Client: The target is a DUF4878 domain-containing protein from unclassified Xanthomonadaceae, possibly a single domain of it: MMRAFKWAFIALFAMTLLAACGKKSPEDVARAFVEKSYAGDAEAVIAMLHVSEKAVAKPGEKELMTGKLRAMVAEYKAEAEERGGVDKITTEGAESHPGDGKRASVNVTVHFKQGTSTQERVYLVETDKGWRVQLGMF

The starting binder is an 88-residue minibinder: SEEEEEEEVLRLYERFLDILRSGDFERFEQEAYEFFSVRDDLTDEQKFTLYREMVRALREQGDRMTPEERRQFRNAIQIFYIFLPPPP

In silico complex, binder last:
Amino acid sequence: MMRAFKWAFIALFAMTLLAACGKKSPEDVARAFVEKSYAGDAEAVIAMLHVSEKAVAKPGEKELMTGKLRAMVAEYKAEAEERGGVDKITTEGAESHPGDGKRASVNVTVHFKQGTSTQERVYLVETDKGWRVQLGMF
Amino acid sequence: SEEEEEEEVLRLYERFLDILRSGDFERFEQEAYEFFSVRDDLTDEQKFTLYREMVRALREQGDRMTPEERRQFRNAIQIFYIFLPPPP
Repeated sequence: MMRAFKWAFIALFAMTLLAACGKKSPEDVARAFVEKSYAGDAEAVIAMLHVSEKAVAKPGEKELMTGKLRAMVAEYKAEAEERGGVDKITTEGAESHPGDGKRASVNVTVHFKQGTSTQERVYLVETDKGWRVQLGMF
Repeated sequence: SEEEEEEEVLRLYERFLDILRSGDFERFEQEAYEFFSVRDDLTDEQKFTLYREMVRALREQGDRMTPEERRQFRNAIQIFYIFLPPPP
């Protein structure tokens, strides 16, 4: 009984992992968002965002937001360069938030080659196209 | 109803403004996520007011914040800036 139970538990765990492999986790999305930000890849960062229709409803608001995002990403890149470049990025497990069950946050730590680090909290929302980053605590 | 939703947004706005003005940074961190869903429902004036109060809090009381609290405040300021319209 114990050996069959352990085998069945391992098989169930493996089957669960396989069922999830076609979809990026909130941890993977958060890591990529932070990595691309510090790499200066503004277009990749913008592509990962979820932005509500209300946030950019008025003419010119999307262009203004996009320009500010490019400036923000450039600042992240400059910070990484000042610290000798990114060494590695680690994540703490995703925290689900109350509500509709489609919201999560991930603490991401960026380790720089100089030996310093920075922690970022990334908020995410699950959409029909997968997890997307929703900027801010606001 | 739309009136009930607008009243809830106003209540959350006023509560968050009180947190910023009182300097209760632990409460800011604990409650900021709940405010998350109403950010895009704020008026432009409310957004500018919260932005200014966050900048003031960081400038005037940043030395009382933990490093994590300062980072979260700076991030919140940056996010509000991204979504602010240009000044008139």

What is the site like?

Consultant: On the target, it includes a helical face bearing K54, K58, M65, K68, L69 and M72, strand residues around Q119 and Y123, and the largely hydrophobic tail from L135 to F138. The binder meets it mainly with helices 2 and 4. Nothing here is measured: all structures and effects on binding are model predictions. Each mutant is compared with the parent, the best design so far.

Client: What happens with R39Y, D41W and F80Y in the binder?

Consultant: Predicted affinity is lower. On helix 2, R39 trades its hydrogen bond to the target's L135 backbone for packing against M137, and W41 only grazes target K54, where aspartate forms a salt bridge. On helix 4, Y80 loses target F138. Bulk seems a poor replacement for polar pairing, though the effects can't be separated.

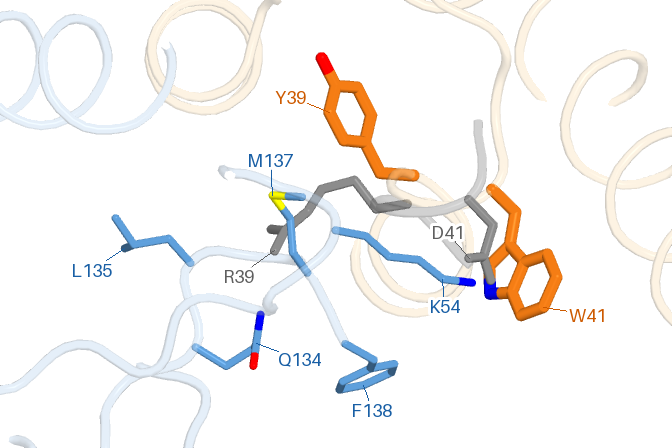
R39Y and D41W near target K54, L135 and M137, with old side chains gray, new ones orange and target residues blue. Here and below, any dashes link polar atoms that lie close in one sampled model; some don't hold up in repeat predictions, and the text doesn't count them.

Client: And Y33P alone, in helix 2?

Consultant: It gives higher predicted affinity and becomes the parent. The tyrosine lies against target H97 and Y123, whereas proline meets F138, which binder F28 and A76 no longer touch. A compact, rigid residue may let the target's tail settle differently, but the contacts don't clearly explain the gain.

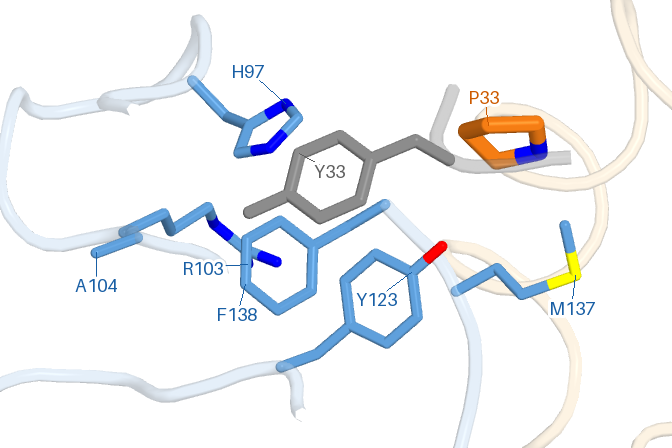
Y33P with target H97, Y123 and F138.

Client: How about E29K, A32G and I82V?

Consultant: Predicted affinity is higher, so all three are carried forward. In helix 2, K29 gains contact with target F138, plausibly through its long aliphatic stem, while G32 gives up M137. In helix 4, the smaller V82 keeps target L69 and swaps M72 for K68. Binder P33 now reaches target Y123, and binder R71 moves its hydrogen bond from the target's Q119 backbone to Y38. No single substitution can take the credit.

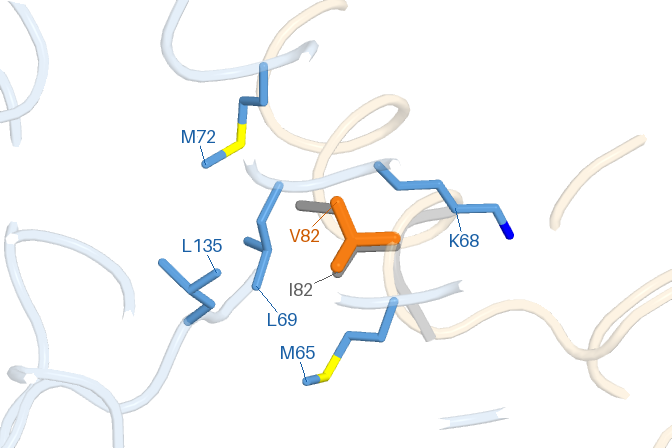
I82V with target K68, L69 and M72.

Client: What about P33V, D40E and, in the final loop, P85L?

Consultant: Predicted affinity is much lower, and the complex is too uncertain to read new contacts from. In the parent, P33 rests on target Y123, D40 hydrogen-bonds to target S52 and touches A55, and P85 skims target E61 and L64. Losing proline's rigidity or lengthening the acid could disturb that fit.

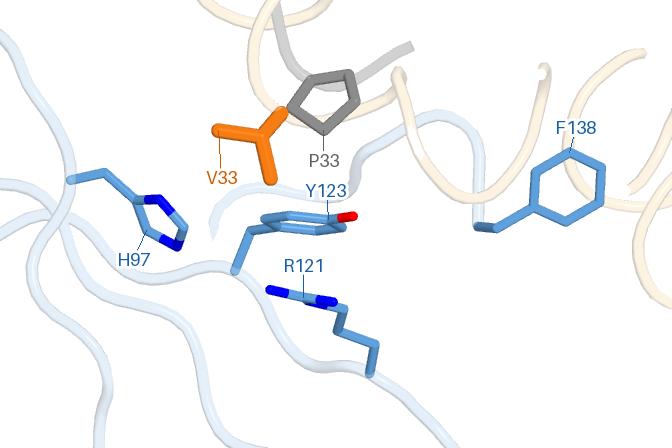
P33V with target H97, R121, Y123 and F138.

Client: Suppose the substitutions are F28I, R39Y and A76V.

Consultant: Then predicted affinity is lower. Binder F28 covers target M137 and F138, but isoleucine only brushes F138. Helix 4's position 76 shifts from M137 to F138, and Y39 has no steady partner. Thinner packing on the tail and the missing bond to the target's L135 backbone are both plausible causes.

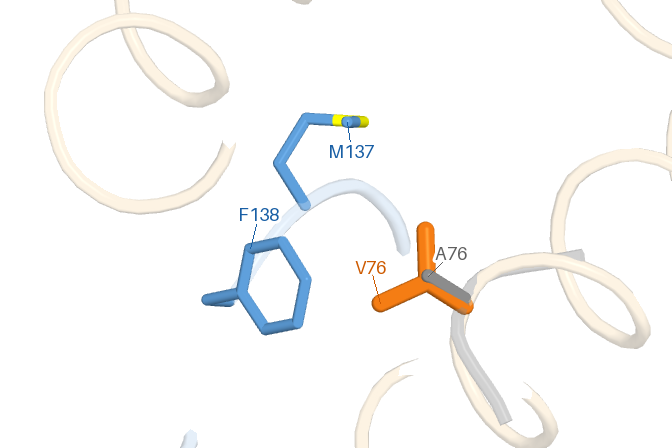
A76V with target M137 and F138.

Client: What do F25I, R71Y and V82F do?

Consultant: They leave predicted affinity far lower, with no reliable placement of the binder. The parent's R71 hydrogen-bonds to target Y38 and T118 and forms salt bridges with E79 and E120, despite the target's like-charged R83 nearby. Tyrosine cannot supply that charge. Binder F25 normally packs against target F138, and V82 against K68 and L69, where a ring might be crowded.

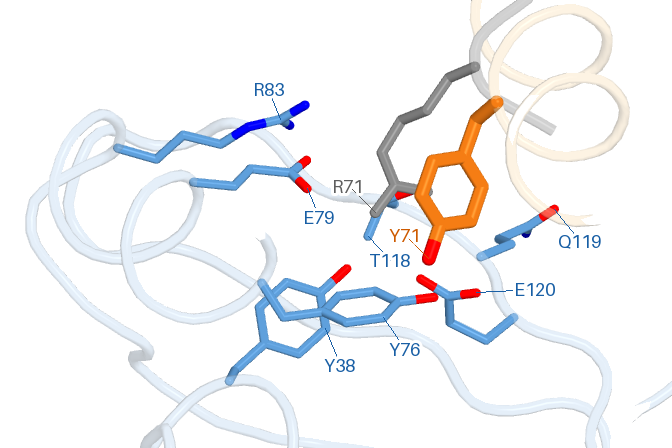
R71Y laid onto the parent's pose, with target Y38, E79, R83, T118 and E120.

Client: And R39L, D41P and A76M?

Consultant: Much lower predicted affinity. L39 touches target M137, but its side chain cannot hydrogen-bond to the L135 backbone. P41 loses the salt bridge to target K54, binder M76 loses M137, and binder D40 lets go of target S52. The polar attachments at the end of helix 2 seem to fail together.

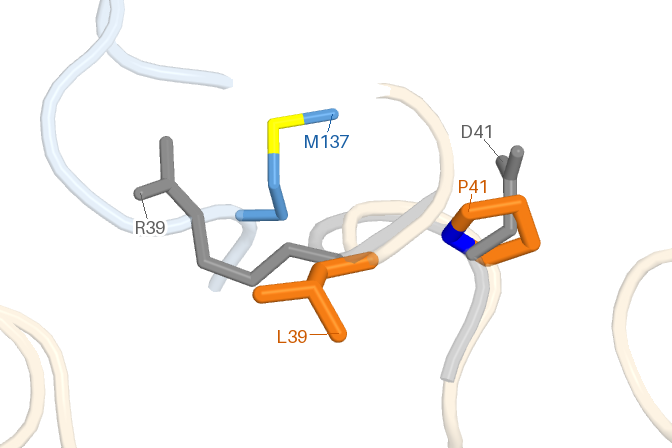
R39L and D41P near target M137, with the old binder laid onto the new pose.

Client: How does the mutant with F35H, R71I and F80L fare?

Consultant: Its predicted affinity is far lower. The binder changes pose, and I71 keeps none of arginine's partners. Binder positions 35 and 80 both leave target M137, with L80 moving to F138, and the hydrogen bonds from binder R39 and D40 disappear. A hydrophobe probably suits the target's acidic E79 and E120 poorly, though R71I isn't tested alone.

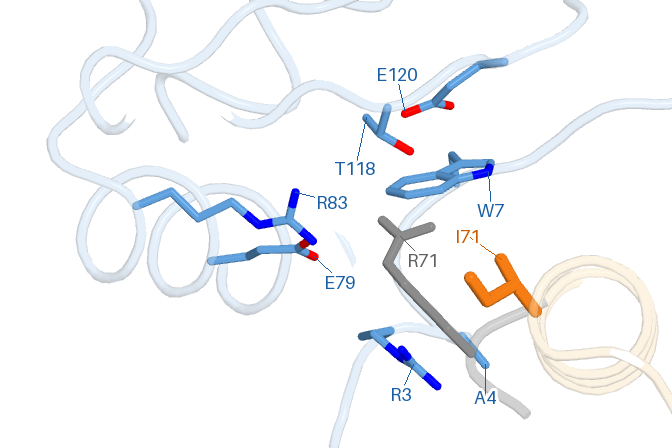
R71I with target E79, R83, T118 and E120.

Client: What about F28L, F35L and P86A?

Consultant: Predicted affinity comes out higher, making this the parent. L28 keeps target F138, and both leucines give up M137, which binder F36 picks up in place of Q134. In the final loop, A86 barely reaches target L64, where proline packs. Fewer rings may let F36 seat better against the tail, but that is an inference about the whole set.

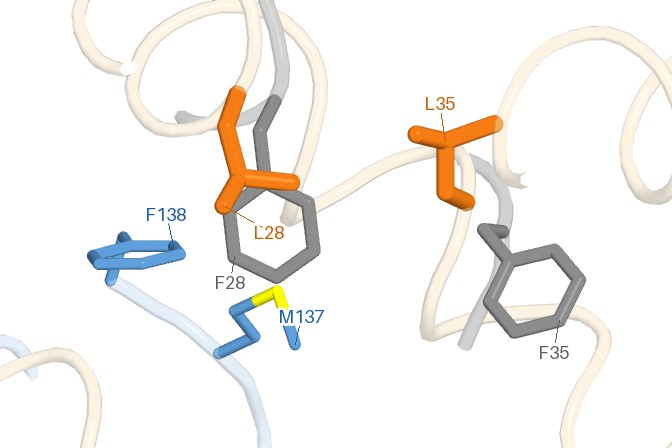
F28L and F35L with target M137 and F138.

Client: What follows from S37D, Q78M and Y81D?

Consultant: Predicted affinity ends up much lower. D37, on helix 2, forms a new salt bridge with target R103. On helix 4, D81 pairs with target K68, replacing tyrosine's packing and backbone hydrogen bond, while M78 touches target K68 and M72 without glutamine's bond to E75. The pose shifts, and binder D44, on helix 3, loses its salt bridge to target K58. New charge pairs may come at the expense of the existing fit.

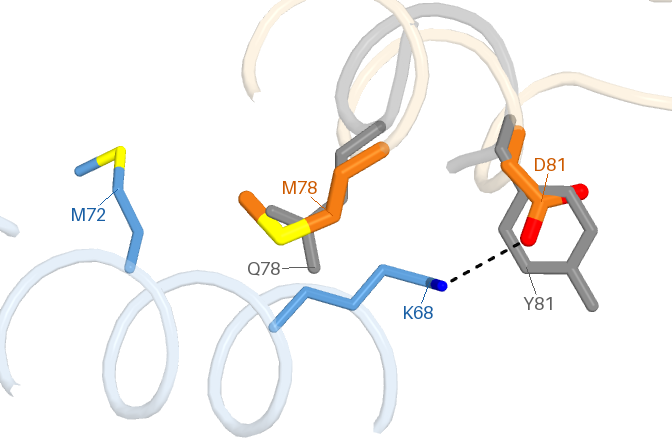
Q78M and Y81D with target K68 and M72, the old binder laid onto the new pose.

Client: And R39H, D40E and I79L?

Consultant: For these, predicted affinity is far lower. E40 still bonds to target S52 but leaves A55, and L79 keeps target L135 while adding M72. H39 touches L135 without the backbone hydrogen bond, perhaps for lack of reach. Binder E68 and R71 also lose their bonds to target T118, so even conservative substitutions may unsettle distant contacts.

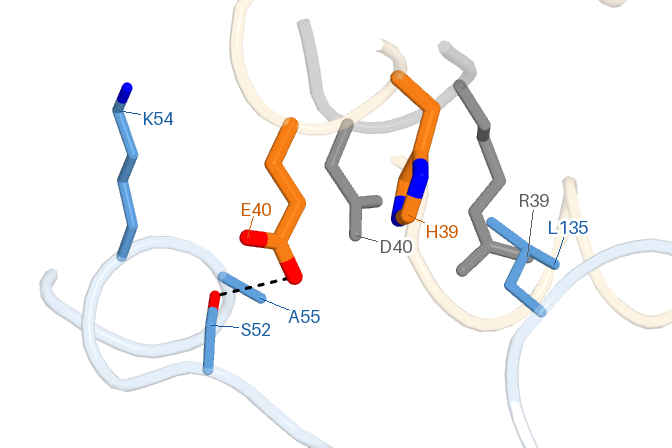
D40E and R39H with target S52, K54, A55 and L135.

Client: What if S37D and Y81D come with R56A?

Consultant: Again, predicted affinity is much lower. Position 56, on helix 3, has no steady target contact before or after. The aspartates pair with target R103 and K68, the pose moves, and binder F25 and K29 lose target F138. Suspicion falls on the shared aspartates, without singling out either.

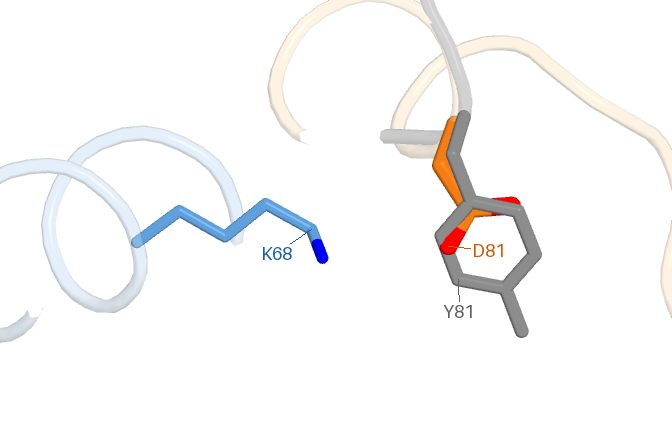
Y81D with target K68, the old binder laid onto the new pose.

Client: And Q78M by itself?

Consultant: Predicted affinity is about the same, and the parent stays. Methionine keeps target M72 and replaces the hydrogen bond to E75 with packing on E75 and Y76. The trade looks even, so Q78M alone is unlikely to explain the earlier loss alongside the aspartates.

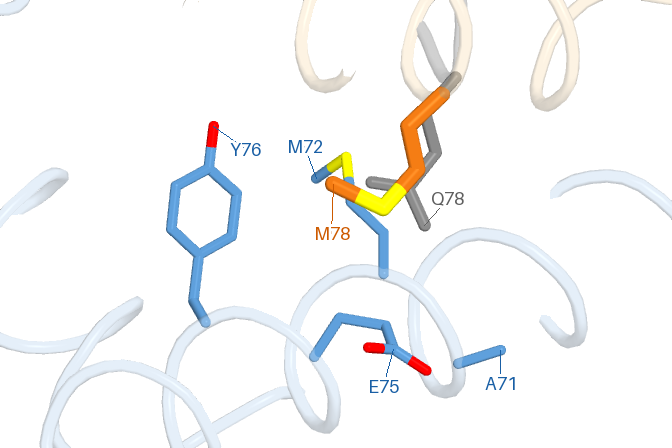
Q78M with target M72, E75 and Y76.

Client: What of F25A, V82G and F83L?

Consultant: That mutant has far lower predicted affinity. A25 loses target F138, and G82 replaces packing on target K68 and L69 with a backbone hydrogen bond to K68. Binder F83 sits among target V51, A55, M65 and L135, whereas leucine lies against E61, L64 and M65 in a shifted pose. These side chains probably need their hydrophobic volume to seat the binder.

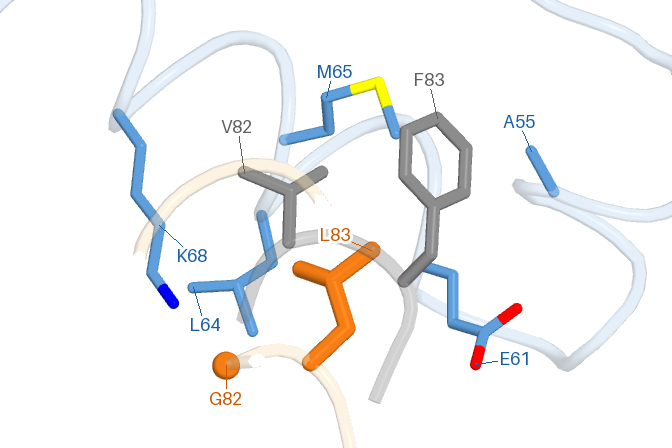
F83L and V82G with target A55, E61, L64, M65 and K68, the old binder laid onto the new pose.

Client: What does F36A do alone?

Consultant: It makes predicted affinity lower. The helix 2 ring spans target L135, G136 and M137, while alanine merely grazes Q134 and G136. Binder F73 and F80 gain contacts with the tail, apparently too little to compensate. This is direct support for a large side chain here.

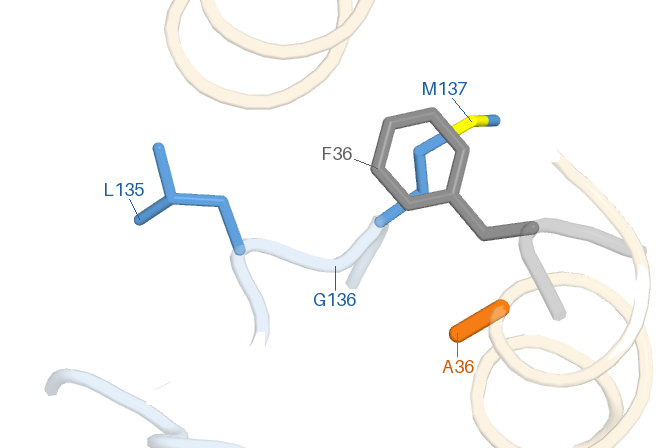
F36A with target L135, G136 and M137.

Client: And F36A together with V38I and F48R?

Consultant: Predicted affinity is lower here too. Positions 38, on helix 2, and 48, on helix 3, have no steady target contact in either form. The contact changes match F36A alone, so the missing ring is the likely cause.

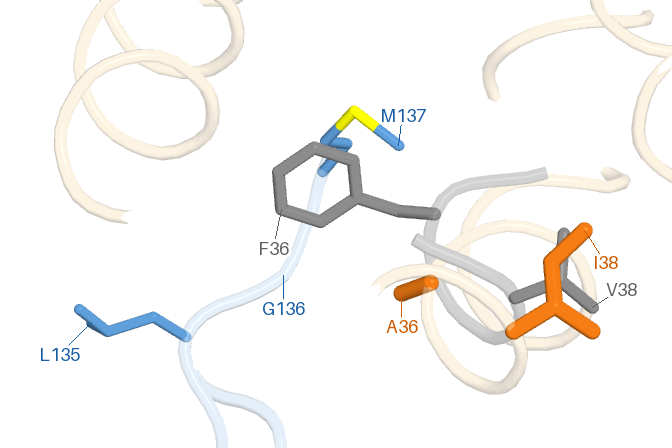
F36A and V38I with target L135, G136 and M137.

Client: Which design is best overall?

Consultant: The one carrying F28L, E29K, A32G, Y33P, F35L, I82V and P86A. Its predicted affinity is far higher than the starting binder's, and its interface is confidently modelled. Its sequence is: SEEEEEEEVLRLYERFLDILRSGDFERLKQEGPELFSVRDDLTDEQKFTLYREMVRALREQGDRMTPEERRQFRNAIQIFYVFLPAPP

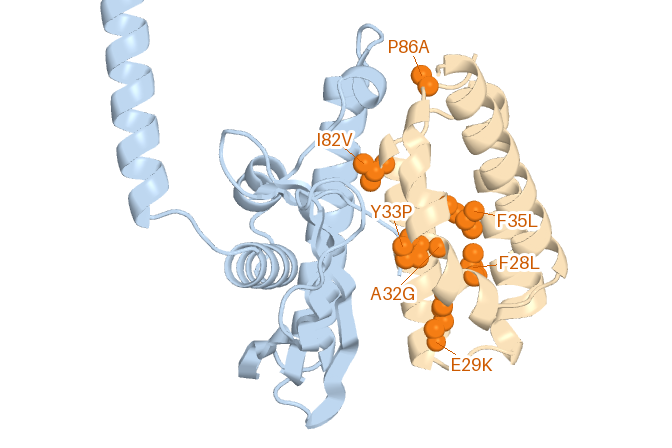
The final complex, target pale blue and binder pale orange, with side chains that differ from the start as orange spheres.

Client: So what does this target want from a binder?

Consultant: The predictions favor hydrophobic cover for the target's L135 to F138 tail, from a large ring at binder position 36, supported by F25, L28, the stem of K29, A76 and I79. Proline is preferred to tyrosine at 33. On the target's helical face, they favor the binder's aromatic Y81, modestly sized V82 and bulky F83, while position 78 accepts glutamine or methionine.

Around this packing, they favor binder arginines at 39, for the target's L135 backbone, and at 71, for target Y38, T118, E79 and E120. Binder aspartates at 40, 41 and 44 suit target S52, K54 and K58.

The predictions argue against shrinking F36. With less certainty, since those substitutions come in groups, they also disfavor replacing either arginine, altering D40 or D41, trimming positions 25, 82 and 83 together, and pairing aspartates at 37 and 81, even though these add salt bridges.